Q: The target is a DUF934 domain-containing protein from Alphaproteobacteria, possibly a single domain of it: MSEFFLVRDDGFHADDGAEPVVLASDAEVEDLVGLLGLDLVAIDFPSMTDGRGFSLARRLRELGYQGRLRAVGKLIADQYAMARRVGFDEVRIPADLARRQPEEQWLFRADWQDFDHRARLAG

The starting design is a 90-residue minibinder: MRERLKRQRKRGKKLLKELRAAYRRARREGAPKKKIKRGSRLIDMLEVPIMFIEILIPLGFSPASTLEERMKLMDGFDKLFDAVEDWINQ

Predicted structure:
Amino acid sequence: MSEFFLVRDDGFHADDGAEPVVLASDAEVEDLVGLLGLDLVAIDFPSMTDGRGFSLARRLRELGYQGRLRAVGKLIADQYAMARRVGFDEVRIPADLARRQPEEQWLFRADWQDFDHRARLAG
Amino acid sequence: MRERLKRQRKRGKKLLKELRAAYRRARREGAPKKKIKRGSRLIDMLEVPIMFIEILIPLGFSPASTLEERMKLMDGFDKLFDAVEDWINQ
């Protein structure tokens, strides 16, 4: 039984069963060059407080990676907009998180590219 | 929580300016390669929580996230800020 869902800007999708190369959050920037030719790369988040994977995703895109980029591990809906903004196409989440933070929580954050600047300042 | 995030935003933006200046100074003064590599990494890493805080202030935390999760995220921002300060003061 699939215990995971894929989250994209349009909501939850069934896990696709892919087995991508998974980059550890403590990877060095030099480790990224070998990944540029892959169609799918995952970056692992061992803790929701470990932000290193966001920086790795940014750097991977800066180096020219054009494939699909997936965040896996311990992310919560509060981090979805951040994941998209740094270059992740999707987040894989376990089913128990999907039940606790249902689809609408993630969809609310799918407007990751920008907010009305004035609305944020009114805050 | 919003007030803490606003203070963290101010602290993070100030630290980014200070980190960049300290990084440029360390390069001019020929600091060891290991220190320069870590400083560059910290610049890249510090931009992330600043961006995340800017997202969190207007959007707020998910209603389903726990208090513990929210505190851990904010504590994590401070932990990175502390590491940046330590690097600057080496």

Where do they meet?

A: The binder's second helix lays Val48, Met51, Phe52 and Ile55 around the target's Met82, with salt bridges nearby. The following loop reaches target Asp78, and the third helix covers target Met48. All structures and outcomes here are computed, not measured.

Q: Tell me whether tryptophan in place of Leu73, in the third helix, affects binding.

A: It seems to: predicted binding weakens. Leucine rests against target Met48 and Gln79. The larger ring also reaches Thr49, Ile76 and Asp78, but binder Ala64 loses its backbone hydrogen bond to target Arg100, suggesting that the bulk disturbs the neighbouring loop.

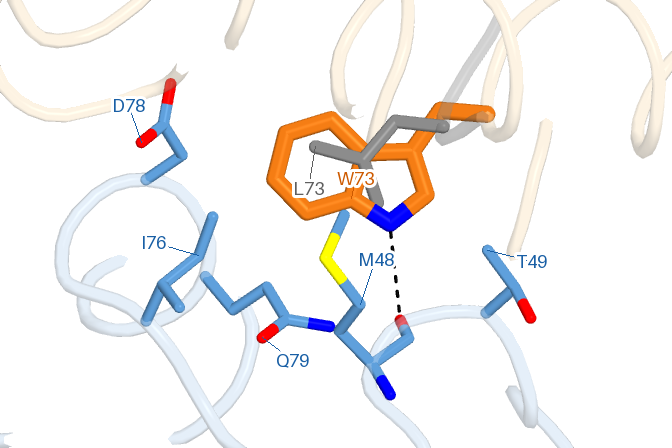
Tryptophan (orange) in place of Leu73 (gray), with target residues including Met48 and Gln79 in blue. Throughout, dashed lines are the polar contacts of just the one model drawn; the text counts only contacts that most of the models share.

Q: Does tyrosine in place of Ser65, in the loop, compromise recognition of the target?

A: Yes, predicted recognition suffers badly. Tyrosine lies against target Met48 and Ile76 but gives up serine's hydrogen bond to target Asp78, apparently a poor exchange.

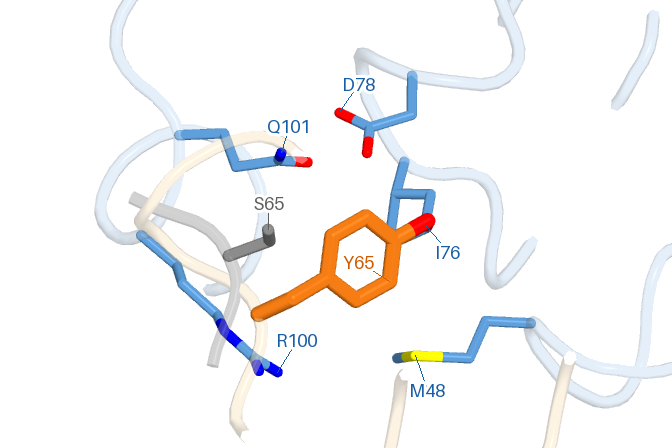
Tyrosine in place of Ser65, with target Met48, Ile76 and Asp78.

Q: Does glutamate in place of Pro58, late in the second helix, reduce affinity?

A: No, modelled affinity seems steady. Proline has no consistent partner here, and glutamate's new contact with target Phe115 brings no evident benefit.

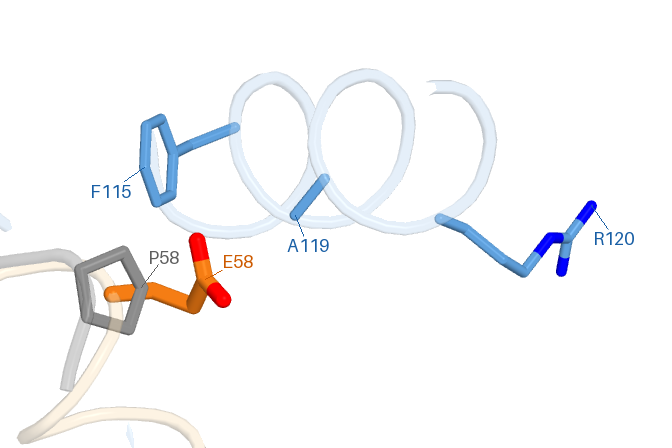
Glutamate in place of Pro58, with target Phe115, Ala119 and Arg120.

Q: Tell me whether alanine in place of Pro58 affects binding.

A: It doesn't appear to in the prediction. Neither residue keeps a steady hold on the target, and the starting sequence remains the working design.

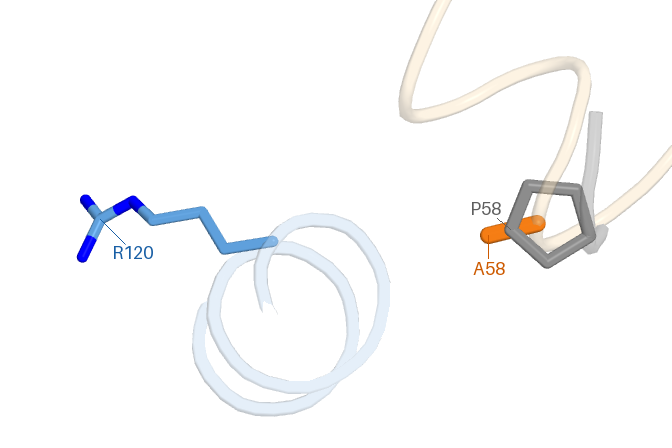
Alanine in place of Pro58, with target Arg120.

Q: Does glutamate in place of Leu73 compromise recognition?

A: Yes, computed recognition is severely compromised. No reliable bound arrangement emerges, so the new contacts are unknown. Plausibly, a charge is poorly tolerated where leucine covers the target's nonpolar Met48.

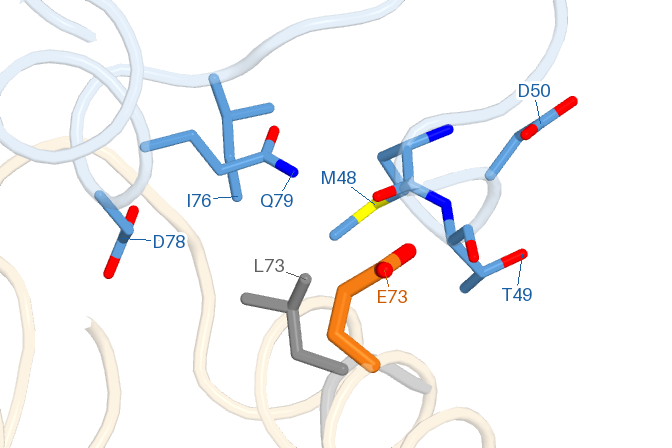
Glutamate in place of Leu73, laid onto the working design's pose, with target Met48, Asp78 and Gln79.

Q: Does threonine in place of Ser65 reduce affinity?

A: No, predicted affinity increases, and this mutation enters the working design. Threonine keeps the hydrogen bond to target Asp78, packs against it and adds a bond to target Gln101. Binder Ser62 also switches a hydrogen bond from target Gln105 to Asp78. Unlike tyrosine, threonine seems to add bulk while keeping its hydroxyl well placed.

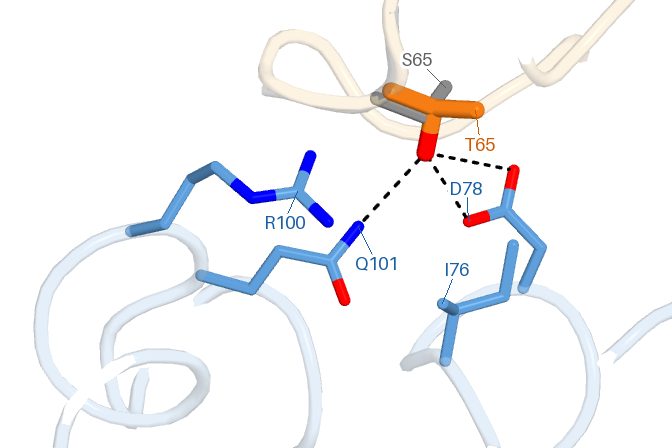
Threonine in place of Ser65, with target Asp78 and Gln101.

Q: Tell me whether aspartate in place of Met45, in the second helix, affects binding.

A: It seems to: modelled binding improves, so Asp45 is kept. Methionine only grazes target Arg52 and Ser55, whereas aspartate hydrogen-bonds to Ser55. Binder Arg41 also gains a bond to the backbone of target Ala27, though it approaches the like-charged Arg52. This polar patch may prefer a polar partner.

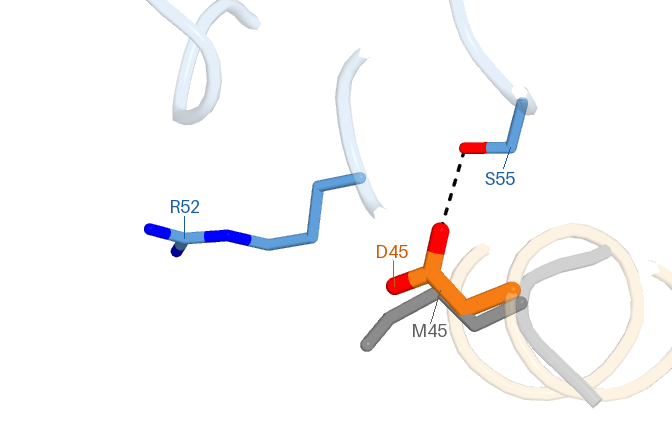
Aspartate in place of Met45, with target Arg52 and Ser55.

Q: Does glutamate in place of Leu59, at that helix's end, compromise recognition?

A: Yes, recognition is predicted to decline. Leucine nestles against target Phe108, Arg109 and Trp112, while glutamate retains only Phe108. This largely aromatic surface probably suits a hydrophobic side chain better, despite the arginine.

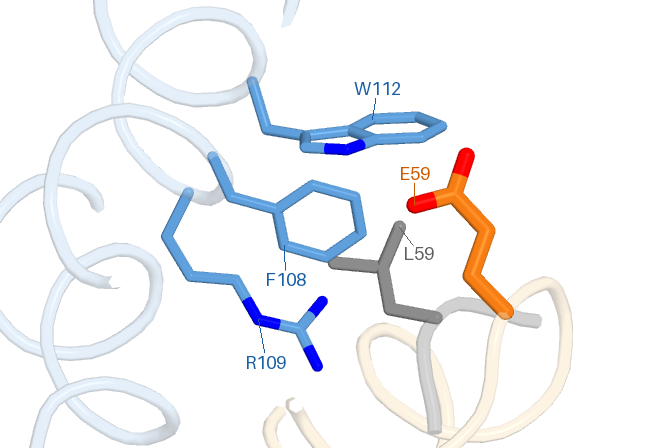
Glutamate in place of Leu59, with target Phe108, Arg109 and Trp112.

Q: Does glutamine in place of Phe52 reduce affinity?

A: No, computed affinity holds about level, and Phe52 stays. From the second helix, its ring touches target Asp78, Gln79 and Met82. Glutamine touches target Phe54 and Met82 and hydrogen-bonds to Gln79, which may offset losing the ring.

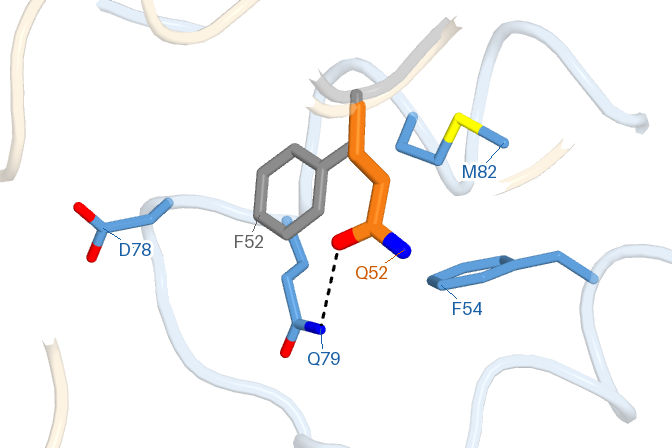
Glutamine in place of Phe52, with target Phe54, Gln79 and Met82.

Q: Tell me whether glutamine in place of Glu54, on the same helix, affects binding.

A: It doesn't appear to: this round leaves predicted binding much the same. Neither side chain consistently reaches the target, although binder Leu59 loses contact with target Arg109.

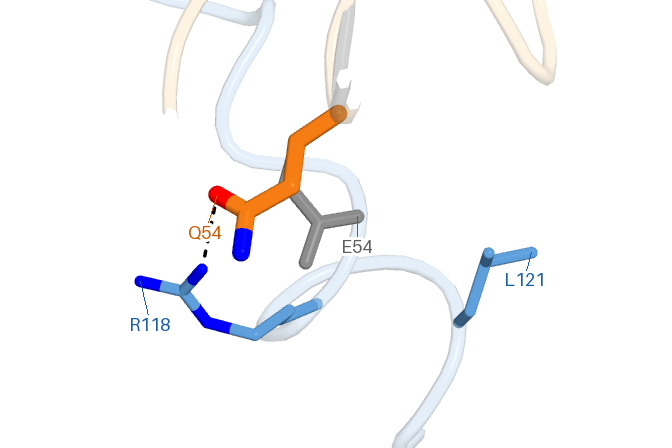
Glutamine in place of Glu54, with target Arg118 and Leu121.

Q: Does arginine in place of the binder's Leu56 compromise recognition?

A: Yes, modelled recognition worsens. This second-helix leucine just brushes target Asp78, and arginine forms a salt bridge with it. However, the new charge sits near target Arg109, and binder Leu59 comes away from target Phe108 and Arg109. Those costs may outweigh the bridge.

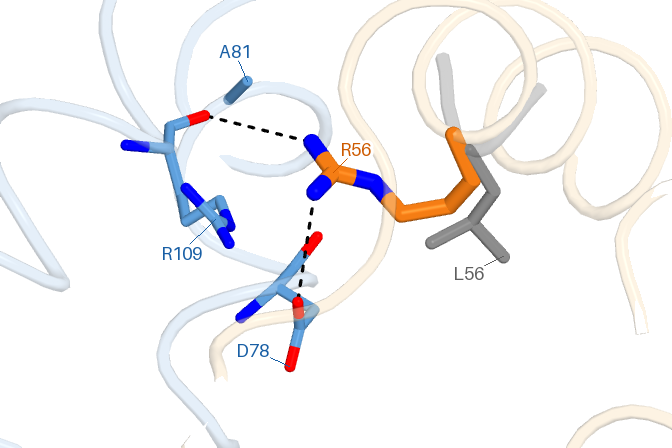
Arginine in place of binder Leu56, with target Asp78, Ala81 and Arg109.

Q: Does glutamine in place of Pro49 reduce affinity?

A: No, affinity is predicted to rise, and Gln49 joins the working design. Neither residue has a steady target contact, and the shifts elsewhere, including binder Val48 meeting target Arg58, don't clearly explain the gain. Removing a proline from within the second helix may steady it.

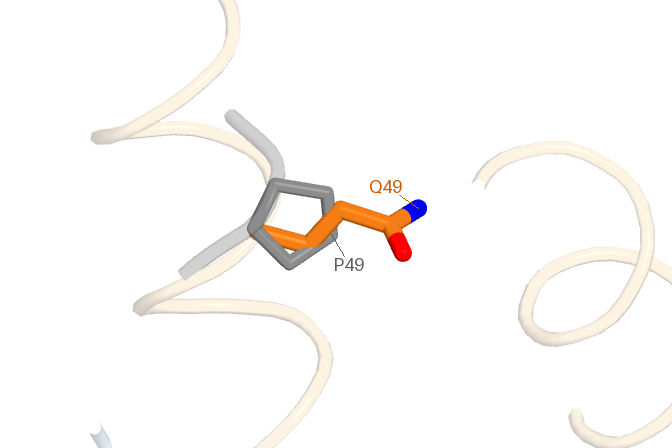
Glutamine in place of Pro49, with no target residue near enough to draw.

Q: Tell me whether serine in place of Asp45 affects binding.

A: It seems to: computed binding weakens. Serine merely skims target Ser55, without aspartate's hydrogen bond, and binder Arg41 loses its bonds to the backbone of target Ser25 and Arg52. Serine may be too short for this position.

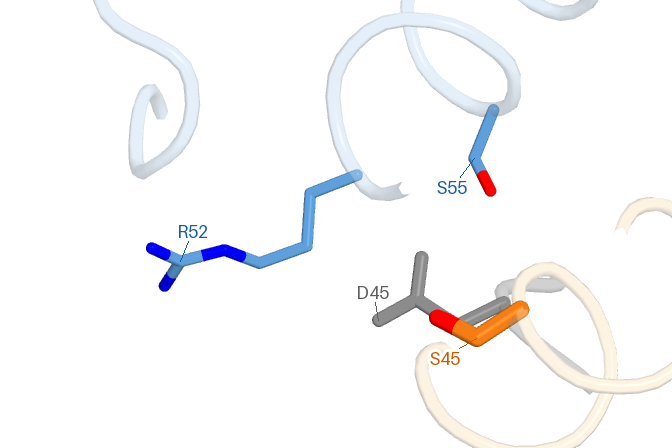
Serine in place of Asp45, with target Arg52 and Ser55.

Q: Does histidine in place of Asp45 compromise recognition?

A: No, predicted recognition is essentially unaffected, and Asp45 stays. Histidine trades the bond to target Ser55 for one to the backbone of target Gly51, and leans on Gly51 and Arg52. Reaching a hydrogen-bond partner therefore seems more important here than negative charge.

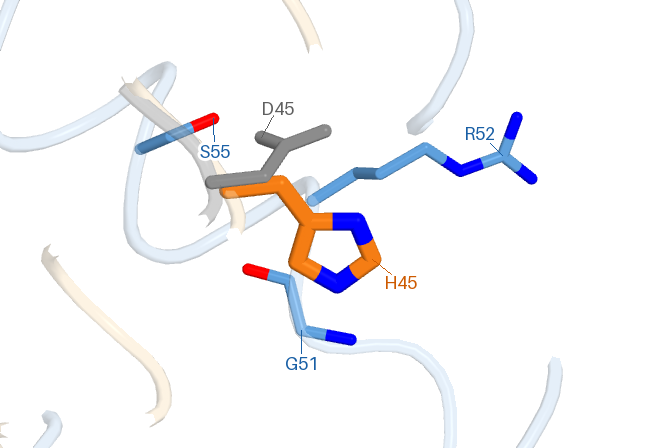
Histidine in place of Asp45, with target Gly51, Arg52 and Ser55.

Q: Does serine in place of Pro58 reduce affinity?

A: No, expected affinity is about the same in this round. Proline now touches target Phe115 in the working design, and serine does likewise.

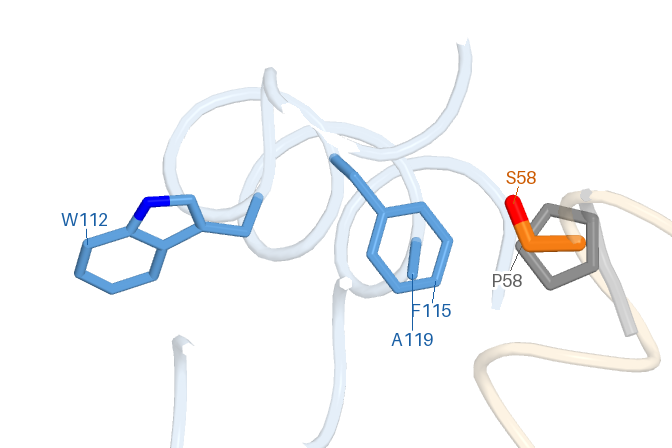
Serine in place of Pro58, with target Trp112, Phe115 and Ala119.

Q: Tell me whether leucine in place of Asp44, in the second helix, affects binding.

A: It doesn't appear to, as modelled. Aspartate's salt bridge with target Arg59 gives way to glancing contacts with target Val29, Ser55 and Arg59, so that bridge may contribute little. The mutation is not carried forward.

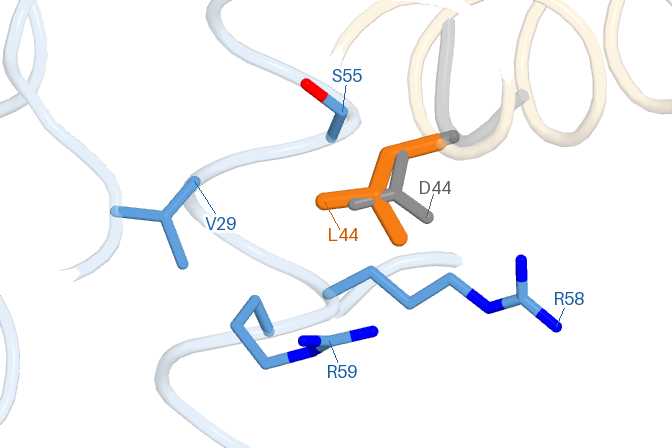
Leucine in place of Asp44, with target Val29, Ser55 and Arg59.

Q: Which design comes out best overall?

A: The one carrying Asp45, Gln49 and Thr65, which is predicted to bind far better than the start: MRERLKRQRKRGKKLLKELRAAYRRARREGAPKKKIKRGSRLIDDLEVQIMFIEILIPLGFSPATTLEERMKLMDGFDKLFDAVEDWINQ

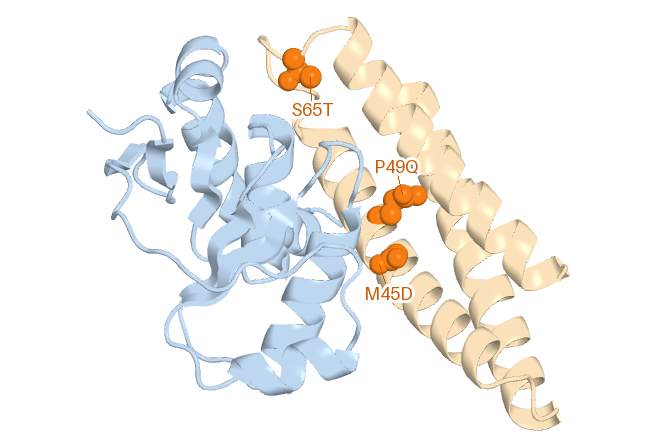
The whole final complex, with the target pale blue, the binder pale orange and the changed side chains as orange spheres.

Q: What does this target want from a binder?

A: The predictions favor a helix whose mostly nonpolar face, Val48, Met51, Phe52 and Ile55, surrounds target Met82, although glutamine also serves at 52. They favor leucine at binder position 59, against target Phe108 and Trp112, and at 73, against target Met48. Binder position 65 does best with threonine, whose compact side chain bonds to target Asp78 and Gln101. Position 45 suits a residue that reaches a hydrogen-bond partner, such as aspartate or histidine, and 49 suits glutamine over proline. Positions 44, 54 and 58 tolerate the mutations tried.

In the binder, the predictions argue against glutamate at 59 or 73, tyrosine at 65, tryptophan at 73, serine or methionine at 45, and arginine at 56. A new contact seems to help only when it is worth more than the interactions it displaces.